The target was an mRNA interferase from Bifidobacterium, or possibly one domain of it. Its site spanned helices, strands and loops, and the binder set against it was a 90-residue minibinder.

Target sequence: MNGFRRGDVVAADLDPSSGHEQRKRRYLLVVSNESYNRVCNLTMVCPITSTDNGYPLHAEVHPISPDLQIEGFAQAEQLKALDLKSRNAQLVGYVPQDELDVVLELVMACLV

Starting binder: SSMEEAERLIRERKEAFPPRASNLDYRLVAITLYAIVVQGGAAFVGLLELLRDPEARRFVEEARRIAERARTNEEFFDKLLELLREAAGR

Every structure and verdict here came from prediction, and no affinity was measured. Each round altered the current lead, initially the starting binder, and was judged against it.

The first round made A43→E in a binder loop, where alanine only grazed target A81. With this change, the starting design was predicted to be outperformed as a binder. The glutamate lay against target L82, hydrogen-bonded to the backbone of D83 and formed a salt bridge with R87, probably reaching partners that a methyl group could not. This variant became the current lead.

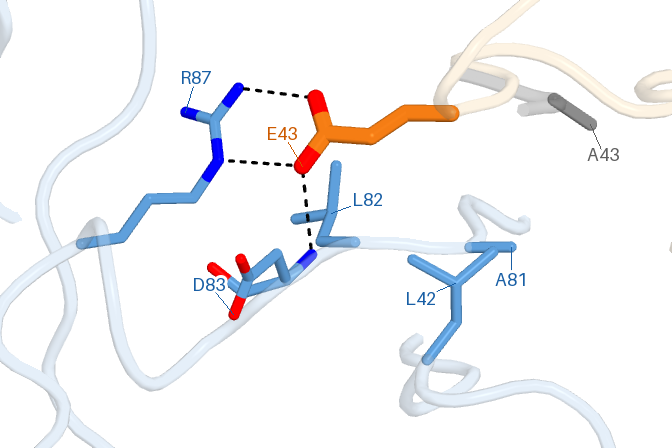
A43→E, with the old side chain gray, the new one orange, and target residues including L82, D83 and R87 blue. Dashes in these pictures mark polar contacts in a single prediction; a bond that most other predictions lack is treated as absent in the text.

Round two combined L24→G, removing a helix 2 contact with target L104 and M108, and E43→Y, replacing the partner of target L82, D83 and R87. Should both be adopted, the target was expected to be held far more weakly. No reliable pose emerged. Lost hydrophobic contact, a looser helix or the missing charge could each have contributed.

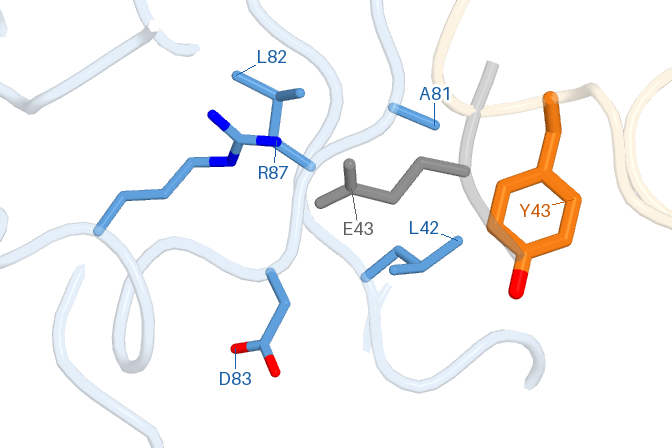
E43→Y near target L82, D83 and R87.

Round three tried E43→R alone, reversing the charge that faced target R87. Were the binder to take it on, the computed result would be a large loss of binding. The binder could not be placed with confidence, though repulsion between the two arginines was a plausible cause.

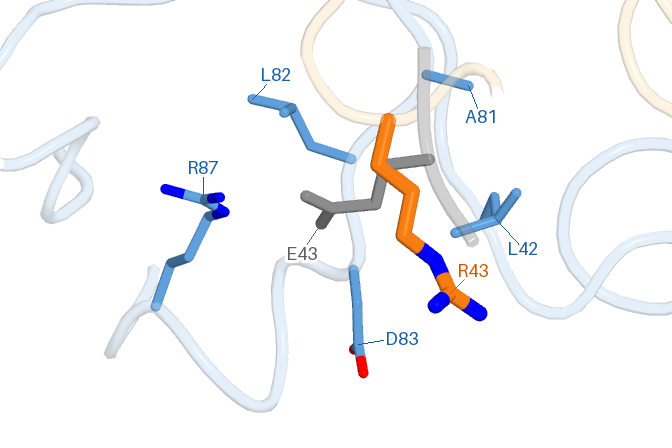
E43→R near target L82, D83 and R87.

Round four made L28→I in helix 2, where leucine rested against target Y36 and M44. As modeled, the change appeared to impair binding. Isoleucine kept both neighbors, so the contacts did not explain the result; branching near the backbone may have suited the helix less well.

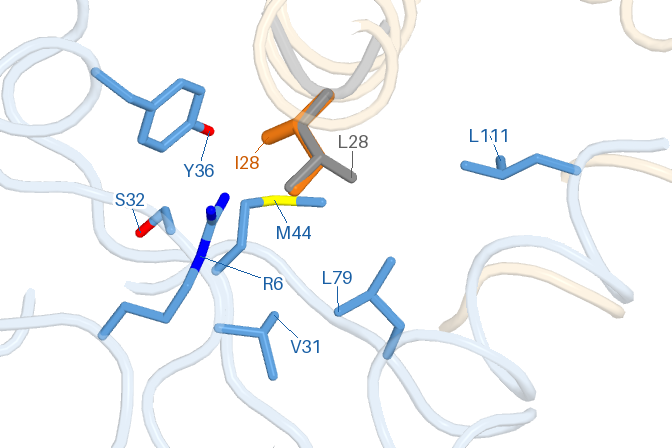
L28→I beside target Y36 and M44.

Round five made V29→S, at a helix 2 valine touching target Y36 and C40. I'd call it about neutral for predicted binding. Serine held no lasting contact, and binder R13 shifted from target V39 to Y36, suggesting that this patch could adjust. Like every tie, it was not carried forward.

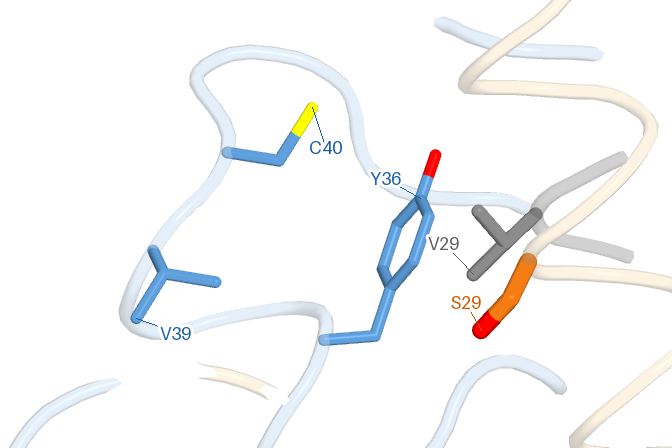
V29→S beside target Y36, V39 and C40.

Round six introduced I31→W in helix 2, where isoleucine just brushed target M44 and L111. If it went ahead, the current lead was predicted to be the better binder by far. There was no trustworthy pose to inspect, but the indole may have been too bulky for the available space.

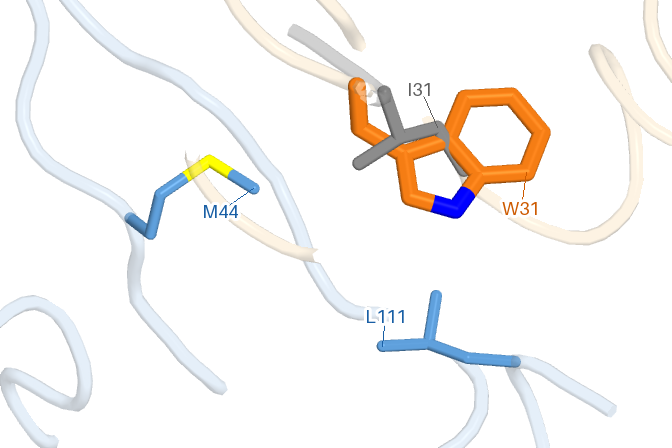
I31→W with target M44 and L111.

Round seven made F17→H in the loop after helix 1, where phenylalanine covered target S35, Y36 and V39. With histidine adopted, the modeled hold on the target was weaker. The new ring found no stable partner, and binder A16 lost its backbone hydrogen bond to target S35, although new contacts formed elsewhere. The more polar ring may have unsettled this edge.

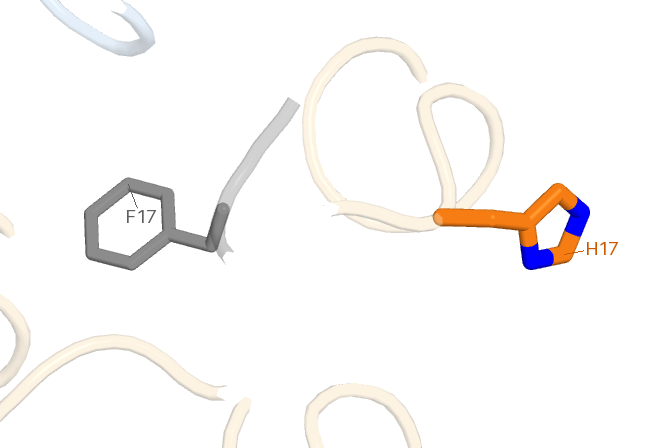
F17→H, with the old binder laid onto the new pose and no target residue near enough to draw.

Round eight tried L24→T, at the leucine spanning target L104 and M108. The predicted result was a loss of binding. Threonine kept only M108, probably being too short and polar to cover this hydrophobic face of the target helix.

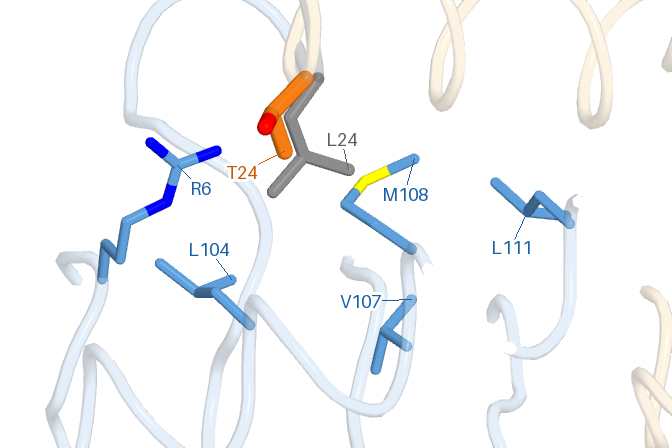
L24→T facing target L104, V107 and M108.

Round nine paired F17→L, at the ring over target S35, Y36 and V39, with R27→T, at a helix 2 arginine leaning on target L111. The modeled pair appeared to leave binding about the same. Leucine only skimmed S35, while threonine still met L111. The ring's contacts therefore looked dispensable, unless the second change compensated for them.

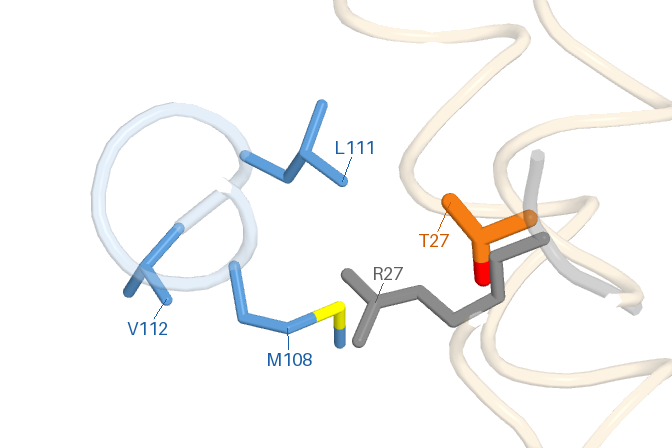
R27→T near target M108, L111 and V112.

Round ten joined A16→Y in helix 1 with L47→W in helix 3. The alanine touched target R38 and bonded through its backbone to S35; the leucine met target L79, C110 and L111 and shared a backbone hydrogen bond with L79. I'd call the pair a draw in predicted binding. Tyrosine preserved alanine's contacts, whereas tryptophan kept only the packing against L79. Either both were tolerated or their effects offset each other.

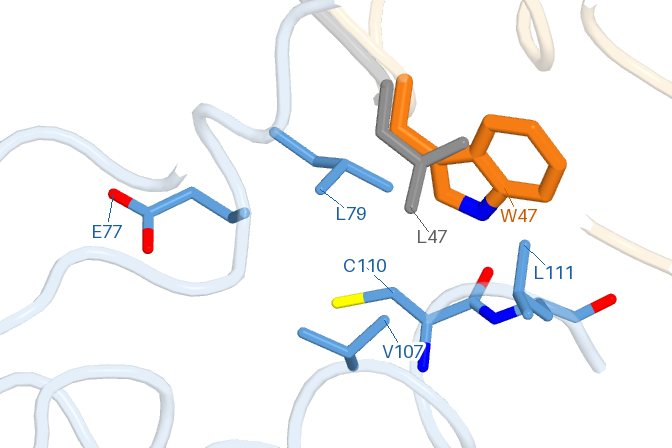
L47→W among target L79, C110 and L111.

Round eleven made T32→P in helix 2, where threonine touched target Y36 and C40 and hydrogen-bonded to the tyrosine. If it went ahead, the current lead was expected to remain the better binder. Proline met target Y36, L42 and M44 without that bond, and binder D25 lost its bond to target N33. The missing polar contacts and proline's strain on a helix were both likely costs.

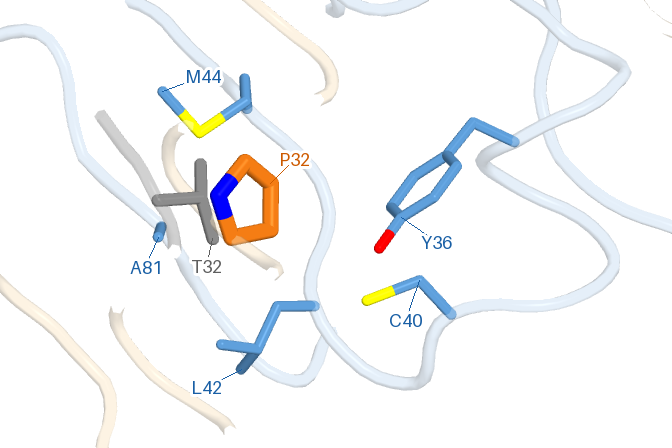
T32→P beside target Y36, C40, L42 and M44.

Round twelve tested E43→F, at the glutamate engaging target L82, D83 and R87. Should it be adopted, the target was predicted to be held more weakly. Phenylalanine touched only target A81. Together with the arginine result, this suggested that the position rewarded negative charge and hydrogen bonding more than size.

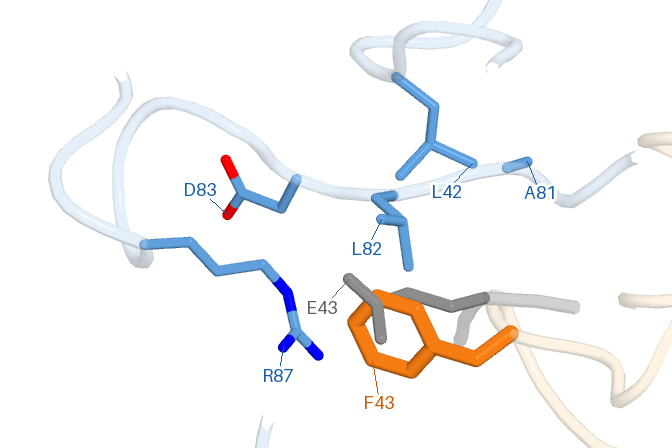
E43→F near target A81, D83 and R87.

Round thirteen combined D25→Q in helix 2 with L51→M in helix 3. The aspartate formed a salt bridge with target R6 and a hydrogen bond with N33, while the leucine scarcely reached target C110. Were the binder to take on both, a loss of binding would be expected. Glutamine kept the N33 bond and touched target Y36, and methionine reached target L111. The vanished salt bridge was the likeliest cause, though neither change was tested alone.

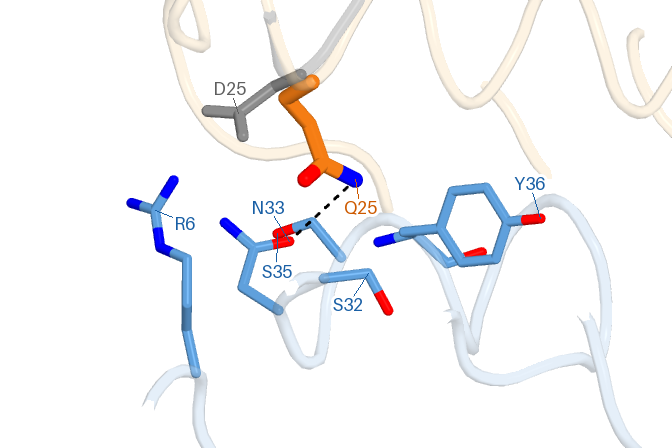
D25→Q with target R6, N33 and Y36.

Round fourteen made L24→V, again opposite target L104 and M108. In the model it appeared to weaken binding. Like threonine, valine retained M108 and lost L104. Since valine is nonpolar, the shared problem was probably short reach or branched shape, more than polarity.

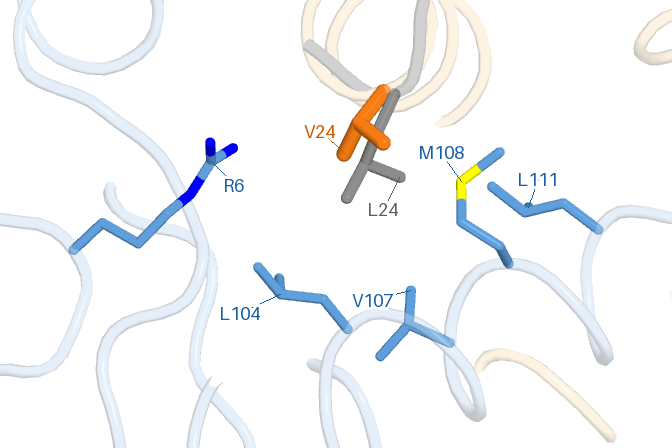
L24→V facing target L104, V107 and M108.

Round fifteen put L48→E and L51→S into helix 3, where the first leucine lay against target E77 and the second lightly touched target C110. I'd call the pair a loser for predicted binding. Glutamate hardly met E77, and serine had no persistent contact. Repulsion between the acids and loss of nonpolar surface were both plausible, and could not be separated.

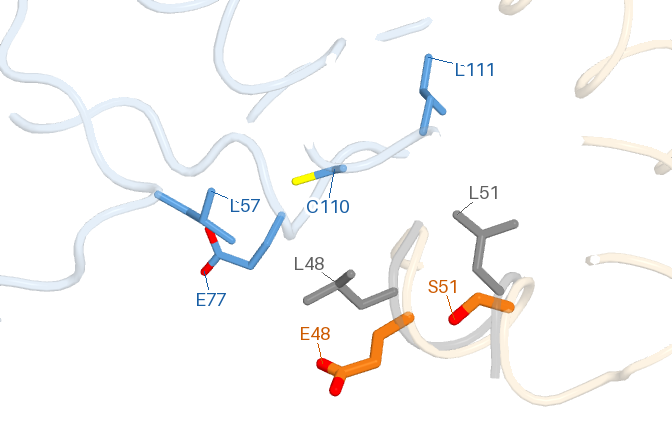
L48→E and L51→S near target E77, C110 and L111.

Round sixteen made F44→G in the binder loop, where phenylalanine contacted target M44, K80 and A81 and shared a backbone hydrogen bond with A81. If it went ahead, the current lead was predicted to be outperformed by a wide margin. Glycine kept just the backbone bond. Binder E43 gained contact with target L42 and D83, and binder L47 traded target C110 and L111 for M44. Removing the ring, or freeing the backbone, probably let the loop settle better along the target strand. The current lead now carried A43→E and F44→G.

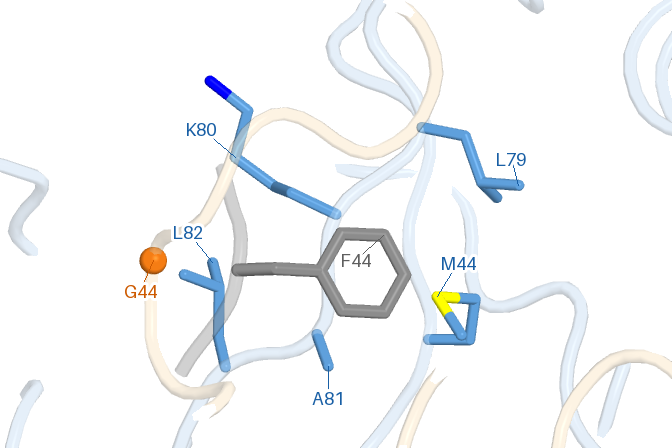
F44→G beside target M44, K80 and A81.

Round seventeen tried L48→V, at a leucine now touching target E77 and C110. With it adopted, the target was expected to be held about equally tightly. Valine kept both contacts, so a smaller nonpolar side chain seemed sufficient. The current lead kept its leucine.

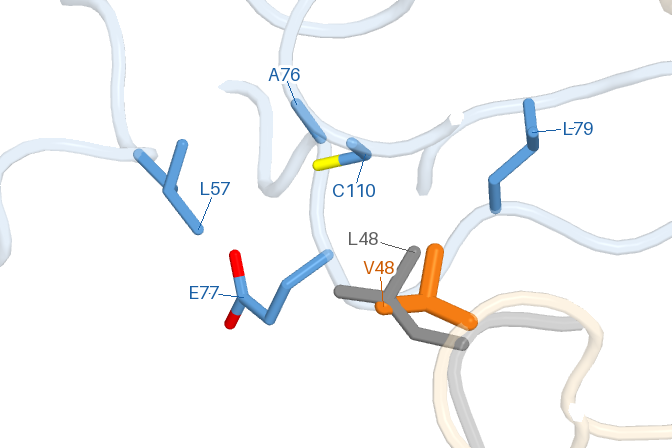
L48→V beside target E77 and C110.

Round eighteen paired R13→L in helix 1 with L47→P at the start of helix 3. The arginine lay against target R38 and V39; the leucine touched target M44, L79 and K80, with a backbone bond to L79. Taking on both brought a computed improvement in binding. Binder L13 kept V39, which binder L9 and E12 now also reached, and proline kept M44 and L79 without the backbone bond. Removing a positive charge near target R38 may have helped, as may stiffening the helix's first turn, but neither was isolated. Both changes entered the current lead.

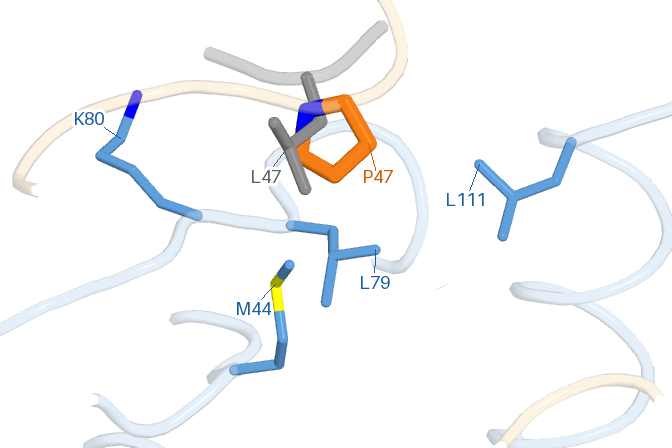
L47→P with target M44, L79 and K80.

Round nineteen made L28→F, at a leucine now resting on target S32 and M44. I'd call it neutral for predicted binding. The ring kept both and added target V31, L79, V107 and L111, so contacts alone did not account for the tie. The change was not kept.

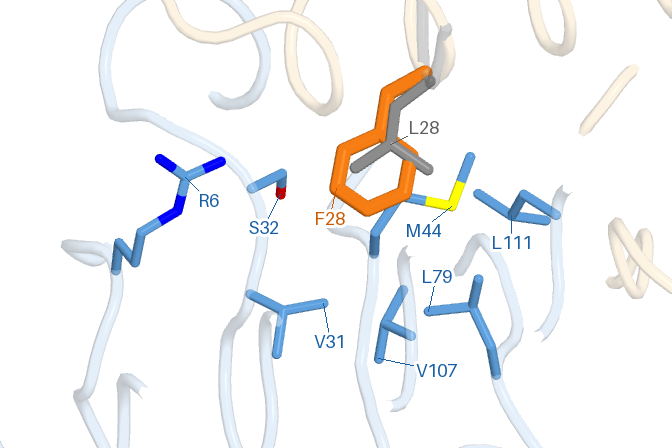
L28→F among target V31, S32, M44, L79, V107 and L111.

The best design overall came from round eighteen. It carried R13→L, A43→E, F44→G and L47→P, had a confidently modeled interface, and was predicted to bind far better than the start.

Final binder: SSMEEAERLIRELKEAFPPRASNLDYRLVAITLYAIVVQGGAEGVGPLELLRDPEARRFVEEARRIAERARTNEEFFDKLLELLREAAGR

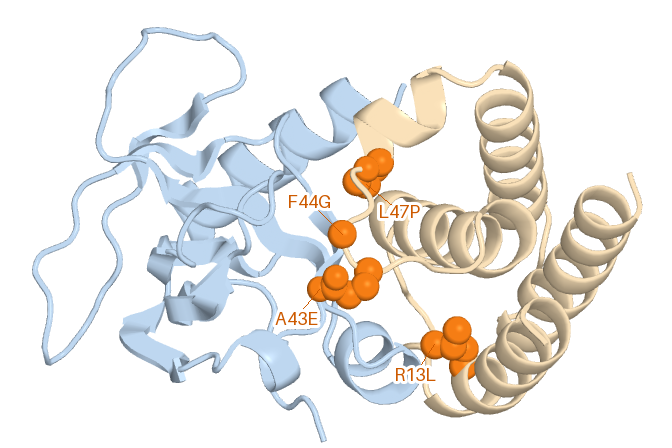
The final complex, with the target pale blue, the binder pale orange and the side chains that differ from the start as orange spheres.

The predictions favored a binder loop with glutamate at 43, facing target R87 and the D83 backbone, and glycine at 44, with backbone hydrogen bonds from 44 and 45 to target A81. On helix 2 they favored leucine at 24 to span target L104 and M108, leucine or phenylalanine at 28 against target M44, threonine at 32 to bond with target Y36, and probably aspartate at 25 for target R6. Leucine at 13 and proline at 47 were favored as a pair, and nonpolar residues at 48 and 51 did better than a polar pair. Binder positions 16, 27 and 29 looked more tolerant, although only 29 was varied alone. The predictions argued against a positive or aromatic residue at 43, short side chains at 24, isoleucine at 28, tryptophan at 31, proline at 32 and histidine at 17.